A binder for this site on uridine phosphorylase has to cover a largely helical surface where nonpolar and aromatic side chains lie among charges of both signs. Burying the nonpolar groups is favorable, but any polar group that loses its water needs a new partner.

The target sequence is: MACRTDMKLLDRFQFILPDLCFLTDDPYRVKMIAAHYLDHVEIFTETRGQVGLTGTFNNVPIIVLSAGIGKTSTMAYLTELCLKNQIKRVVYFGDCITNDPGLPIGSIVLINKAYENGKCYDASGKMLQNTEAILRETNIQVQNCVTTTDDHYLIDKKYRISQDSKVLDFTTAPIYKLNETANGLEALSILTVCENMSTNETIEEAARQRGGQIAIQLALRILSFHANILQ

The starting design, a 76-residue minibinder, is: MTKKQREAVKRLSELIAEMRAILKKYPADKMNHSVFVELRELLVEFLEVSVAARLPEKEKREFGRKSREVRAAVVA

Predicted structure:
């Protein structure tokens, strides 16, 4: 990451941030998550269009941060956050696109591997194991998938997914690359299928909102799994 | 409390009352997407007002309890 301590995407704040980060694209989604699921909310950044806040989920302190869509914006925000705070765990939540006609719109996808420019990056093995433990006690259906991370689809809908992956997303691979290079950082992306390239189906907003609640709750549980609880 | 804090308490009380009234009229088996969106927007306004107001601890705890009750009903 070329822009580091002199990058000023985050507002100045006066308190120490938690080390668990829920990262997503849309600032309204950040506020909705806080409003539905968090206590003791404090906003630490919002003047540059994205929202970052802290709160507790079941008494576990977390950050919720939006970073916009795409690799460059996401990595700029995450890198600045990591330079200012020791982040141990990141869960990314967002949308993905599939080329598999058998993968339904609204499906929850766990990304175990992400390709970018012919290179492959893995999710945190520990976070995947934790997710398996959580899922054994629920009836939530998820698909483990490999993604190709390439934001060219945002500007060219003729782009097609590599045959080595079922899904396309816009953020996961560089986050996982940081996971491999950053000491102690663990990452996992949890995505929902919003579009199918093969069937030309696109998720209806009402259905996206309903399915997103389940995925968000799962992501919060994964992020907070076996974390220190503050009273 | 400051005048700004008293105005916030009034607005927070109104938001809680409004959300409770909606939930009474639209219990889970009558909930639809447009009602859900309305409740979500009221919850977000509640959050924005409460964060901006910097209320004393007593009022924070009181509205925190009321908010948790309401949002549990919305999420159900």
């Amino acid at each position: 990451m070329a822009c580091r301590t002199d990058m000023k995407l985050l507002d100045r704040f006066q308190f120490i941030l938690p080390d668990l980060c829920f990262l997503t694209d849309d600032p309204y989604r950040v506020k909705m998550i806080a409003a539905h699921y968090l206590d003791h909310v404090e906003i630490f950044t919002e003047t540059r269009g994205q929202v970052g806040l802290t709160g507790t989920f079941n008494n576990v302190p977390i950050i919720v941060l939006s970073a916009g869509i795409g690799k460059t914006s996401t990595m700029a925000y995450l890198t600045e956050l990591c330079l200012k705070n020791q982040i141990k765990r990141v869960v990314y939540f967002g949308d993905c696109i599939t080329n598999d006609p058998g993968l339904p719109i609204g499906s929850i996808v766990l990304i175990n591997k992400a390709y970018e420019n012919g290179k492959c990056y893995d999710a945190s093995g520990k976070m995947l194991q934790n997710t398996e433990a959580i899922l054994r006690e629920t009836n939530i259906q998820v698909q483990n998938c490999v993604t190709t991370t390439d934001d060219h689809y945002l500007i060219d809908k003729k782009y097609r997914i590599s045959q080595d992956s079922k899904v396309l997303d816009f953020t996961t691979a560089p986050i996982y690359k940081l996971n491999e290079t950053a000491n102690g950082l663990e990452a996992l992306s949890i995505l929902t299928v919003c579009e199918n390239m093969s069937t030309n189906e696109t998720i209806e907003e009402a259905a996206r909102q309903r399915g997103g609640q389940i995925a968000i709750q799962l992501a919060l549980r994964i992020l907070s799994f076996h974390a220190n609880i503050l009273q | 409390m400051t005048k700004k804090q008293r105005e916030a308490v009034k607005r927070l009380s109104e938001l809680i009352a409004e959300m409770r009234a909606i939930l009474k009229k639209y219990p889970a088996d009558k909930m639809n997407h447009s009602v859900f969106v309305e409740l979500r927007e009221l919850l977000v306004e509640f959050l924005e007002v409460s964060v901006a107001a910097r209320l004393p601890e007593k009022e924070k705890r009181e509205f925190g309890r009321k908010s948790r009750e309401v949002r549990a009903a919305v999420v159900a």

Helix 2 of the binder lays F36, R40, L43, V44, L47 and V51 across the site, while its E48 pairs with target K31. Helix 3 brings R68 and R71 to target D39. All structures and changes in binding described here come from computation, not from experiment. Each mutant is made from, and compared with, the best design so far, called the parent sequence.

The edit R71G, in helix 3, is predicted to be strongly deleterious. Binder R71 forms a salt bridge with target D39, rests against target H36 and hydrogen bonds to the target backbone at H36 and L38. Glycine has no side chain to do this and also tends to destabilize helices. The mutant cannot be placed reliably on the target, and R71 stays.

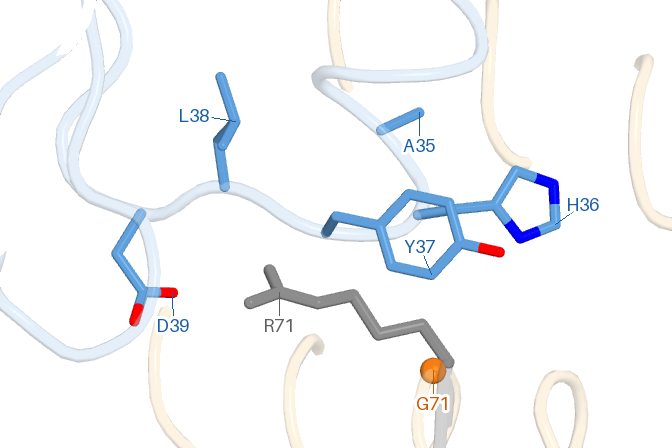
R71G laid onto the parent pose, with the old side chain in gray, the new residue in orange and target residues, including H36, L38 and D39, in blue. Dashes in these pictures mark polar contacts in a single prediction; the text follows the consensus of the predictions, so the two can differ.

With H33D, in helix 2, predicted affinity increases greatly. The histidine only lies against target A206, whereas the aspartate touches both A206 and A207 and forms a salt bridge with target R210. Binder M31 and F36 also gain contact with R210, M31 partly through a backbone hydrogen bond. The negative charge probably holds this flexible arginine where its neighbors can engage it. This mutant becomes the parent sequence.

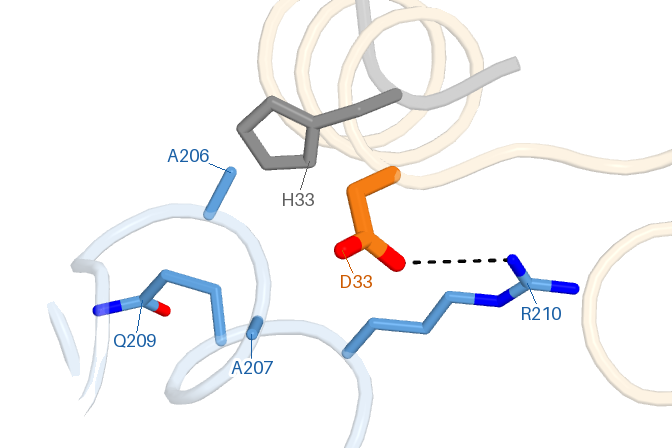
H33D beside target A206, A207, Q209 and R210.

R71L is predicted to impair binding severely. Leucine suits a helix and offers nonpolar surface, yet no dependable bound structure emerges. Since it does no more to replace R71 than glycine does, the likely loss is the guanidinium group, which bonds to target D39 and the nearby backbone.

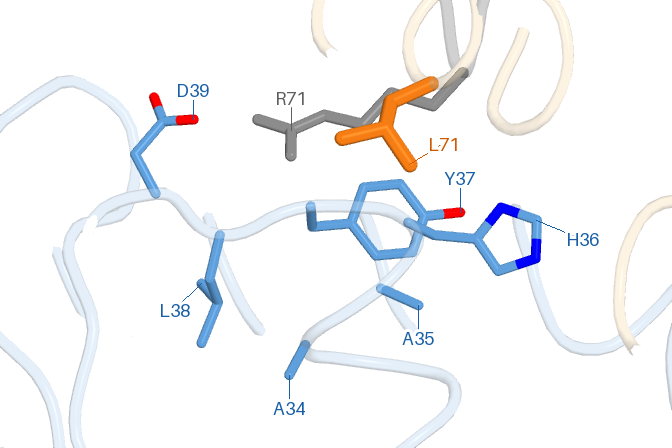
R71L superimposed on the parent pose, near target H36, Y37, L38 and D39.

Combining R40H and L47N in helix 2 sharply decreases predicted affinity. In the parent sequence, R40 lies along target Y28 and M32 and hydrogen bonds to Q209, while L47 covers target K31, A34, A35 and V41. The mutant's binding mode is uncertain. A polar asparagine seems ill suited to the leucine's mostly nonpolar patch, but the effects of the two edits cannot be separated.

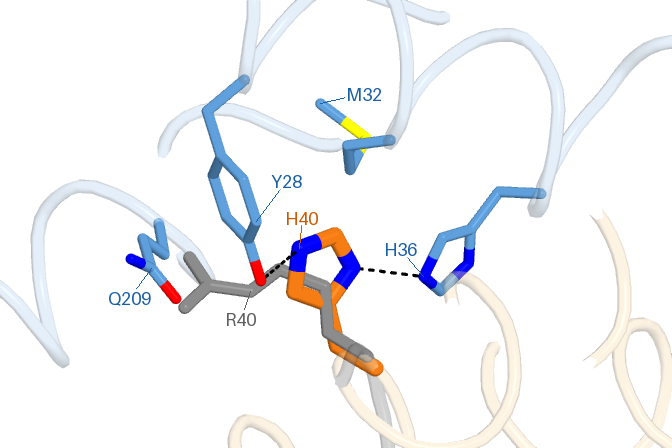
The R40H edit with target Y28, M32, H36 and Q209.

V74H, in helix 3, is predicted to be deleterious. The valine only grazes target H36, and the histidine makes fuller contact, while binder N32 gains a backbone hydrogen bond to target R210. However, binder F36 loses contact with target H36 and Q209, and binder R71 with target Y37. The ring may gain its place at the expense of the surrounding fit, and the edit is dropped.

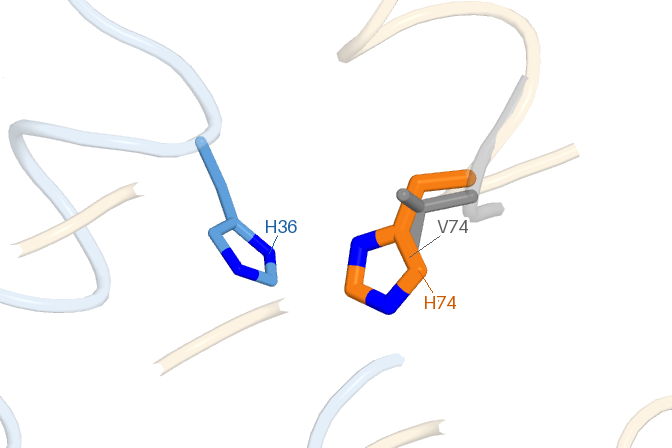
V74H next to target H36.

The double mutant R40W, V44W shows a large decrease in predicted affinity. Binder W40 touches target M32 and H36, and W44 touches target K31 and I43, but both positions give up target Y28, and the hydrogen bond to target Q209 disappears. Binder F36 and L47 lose contacts too. Two bulky rings on successive turns may keep helix 2 from seating properly, although either could be chiefly responsible.

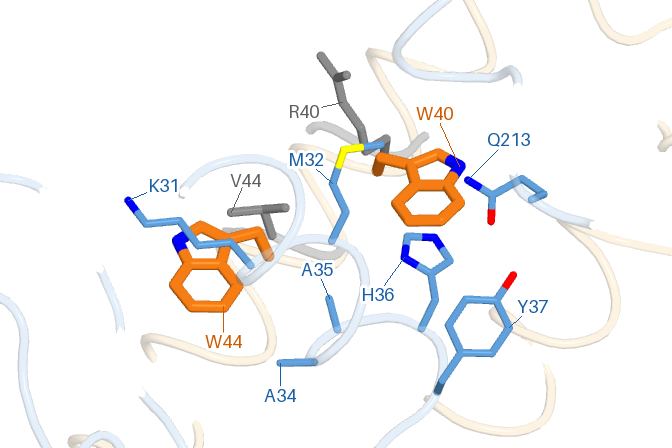
R40W and V44W among target residues including K31, M32 and H36.

Together, F36W and L47Y are predicted to be highly deleterious. Binder W36 meets the same target residues as the phenylalanine (H36, Q209, R210 and Q213), and Y47 keeps the leucine's partners (K31, A34, A35 and V41). The contacts therefore do not explain the result. Neither of the larger side chains is carried forward.

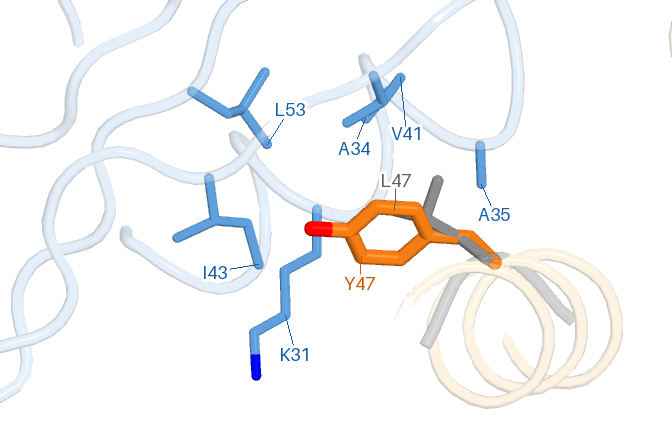
The L47Y edit with target K31, A34, A35, V41, I43 and L53.

Predicted affinity decreases steeply with R71Y. Tyrosine can donate a hydrogen bond and could in principle stack on target H36, but the mutant has no well-defined position on the target. Like glycine and leucine, it lacks the positive charge that arginine presents to target D39, which suggests that bulk and a polar tip are insufficient.

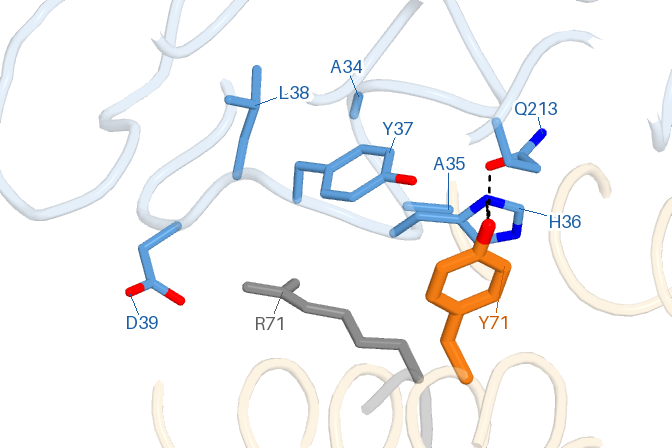
R71Y near target H36, Y37, L38 and D39.

R68W, one turn earlier in helix 3, is predicted to impair binding greatly. Binder R68 lies against target D39 and forms a salt bridge with it, which a neutral indole cannot do. The modelled complex is unreliable even with R71 present, so D39 appears to be best served by both arginines.

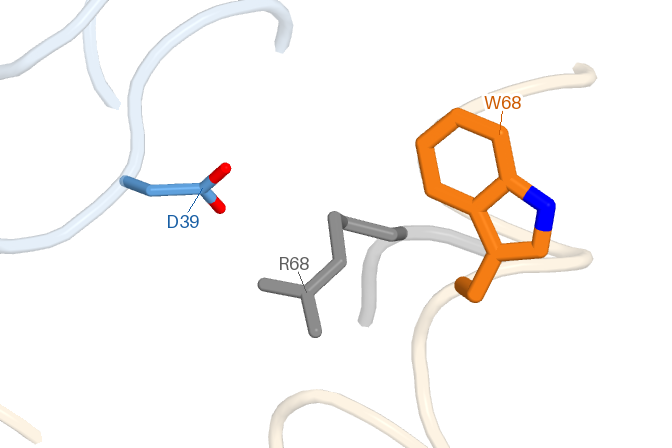
R68W laid onto the parent pose beside target D39.

For D33Y, the predicted decrease in affinity is large. The edit removes the carboxylate paired with target R210 and puts a broad ring where a short side chain meets target A206 and A207. No trustworthy bound arrangement results. Lost charge and crowding are both plausible causes, and D33 is retained.

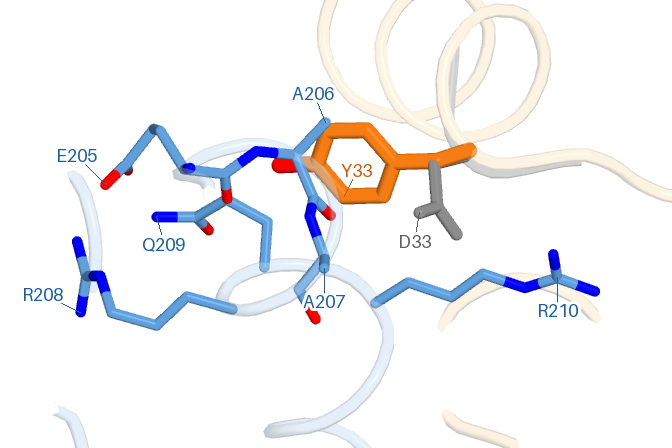
D33Y overlaid on the parent pose, with target residues E205 through R210.

L47I is predicted to be strongly deleterious. Isoleucine matches leucine in size and is similarly nonpolar, but it branches closer to the backbone. That shape may fit poorly over target K31, A34, A35 and V41, and it is somewhat less favorable in a helix. The mutant's placement is too uncertain to confirm either explanation.

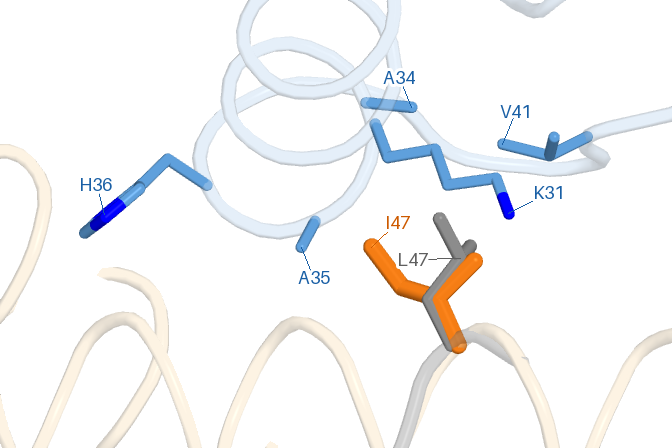
L47I placed on the parent pose, facing target K31, A34, A35 and V41.

The loop edit R54G is predicted to be neutral. Binder R54 forms a salt bridge with target E42, whereas the glycine makes no persistent contact. An ion pair at the edge of an interface often gains little over leaving both charges in water, which may be the case here. The parent sequence is unchanged.

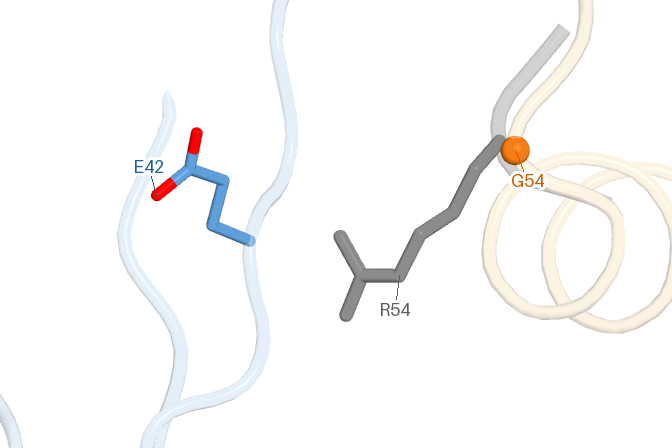
R54G and target E42.

When E48R is paired with R68Y, predicted affinity decreases drastically. Binder E48 and R68 form salt bridges with target K31 and D39, respectively. The edits would set a positive charge opposite the lysine and a neutral ring opposite the aspartate, and no convincing complex is obtained. Since position 68 is sensitive by itself, the separate cost of E48R is unknown.

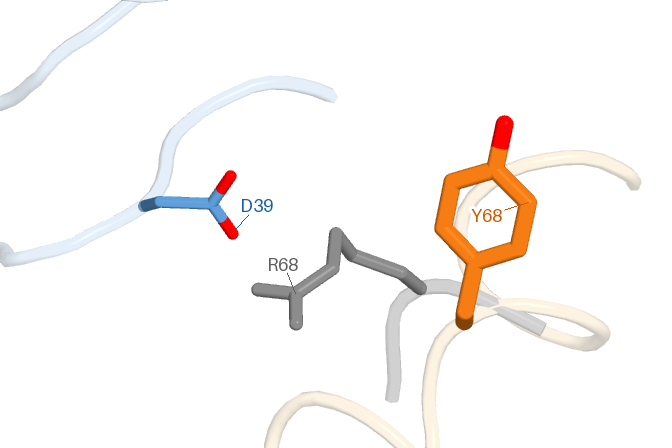
The R68Y edit superimposed on the parent pose near target D39.

D33N with R68V is predicted to impair binding severely. Asparagine keeps roughly the shape of aspartate but lacks its charge for target R210, and valine is short and cannot form an ion pair with target D39. The binder's position becomes uncertain. Losing these salt bridges is a reasonable explanation, though this mutant does not apportion the effect.

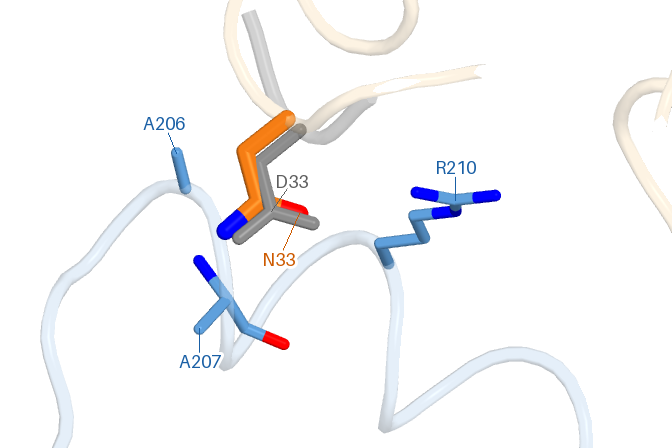
The D33N edit laid onto the parent pose, with target A206, A207 and R210.

V75H, near the end of helix 3, is predicted to be beneficial. The valine only brushes target H36, Y37 and Q217. The histidine settles against H36 and Y37 and hydrogen bonds to H36, although binder R71 loses its contact with Y37. Greater reach and a polar ring nitrogen probably suit this aromatic patch. This mutant, carrying H33D and V75H, becomes the parent sequence.

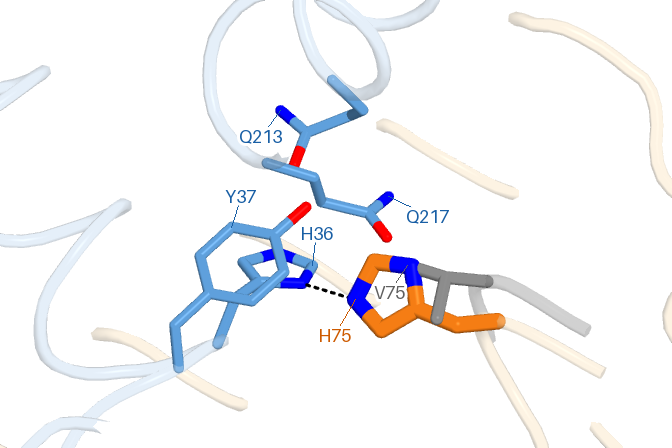
V75H with target H36, Y37, Q213 and Q217.

R40T and V74I together are predicted to improve binding greatly. Binder T40 keeps the arginine's contacts with target Y28 and M32, but leaves target Q209 and hydrogen bonds to target H36 instead. Binder I74 rests against H36, which the valine scarcely reaches. Threonine may fit more easily near the positive target K31, and isoleucine may bury more of the histidine ring, but neither edit is tested alone. Both are kept.

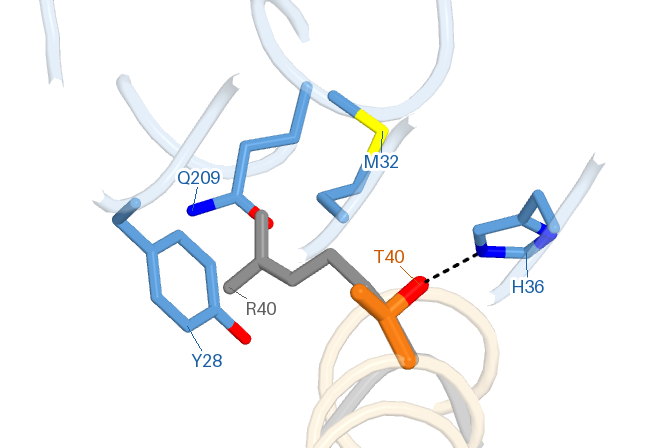
The R40T edit with target Y28, M32, H36 and Q209.

The best design of the series carries H33D, R40T, V74I and V75H, and its predicted affinity is far higher than that of the starting design. Its interface is modelled with confidence.

Its sequence is: MTKKQREAVKRLSELIAEMRAILKKYPADKMNDSVFVELTELLVEFLEVSVAARLPEKEKREFGRKSREVRAAIHA

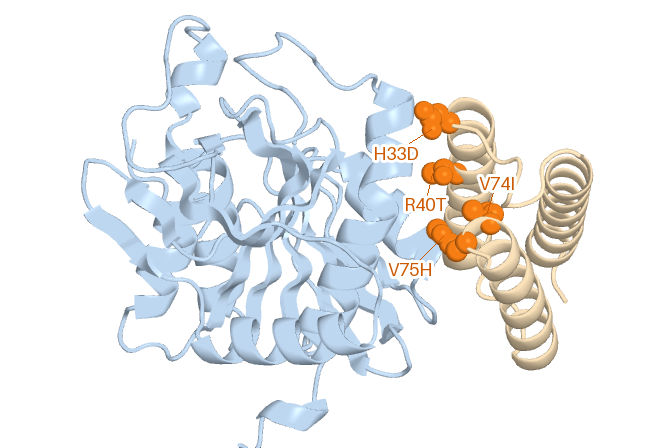
The whole final complex, with the target in pale blue, the binder in pale orange and the side chains that differ from the start as orange spheres.

For this target, the predictions favor a binder with complementary charges on either side of a closely fitted core. On one side, a short acidic side chain at binder position 33 pairs with target R210. On the other, arginines at 68 and 71 meet target D39, with R71 also bonding to the target backbone. Binder E48 retains its salt bridge with target K31, though its own contribution is not isolated, and the salt bridge from binder R54 appears dispensable.

Between these charges, the favored design presents nonpolar F36, V37, L43, V44, L47 and V51 from helix 2, with leucine preferred to its isomer at 47. It also surrounds target H36, using a hydrogen-bonding histidine at 75 and the combination of a small polar threonine at 40 with a nonpolar isoleucine at 74. The predictions argue against removing the charges at binder positions 33, 68 and 71, against histidine at 74, and against paired substitutions with large aromatic residues at 40 and 44 or at 36 and 47.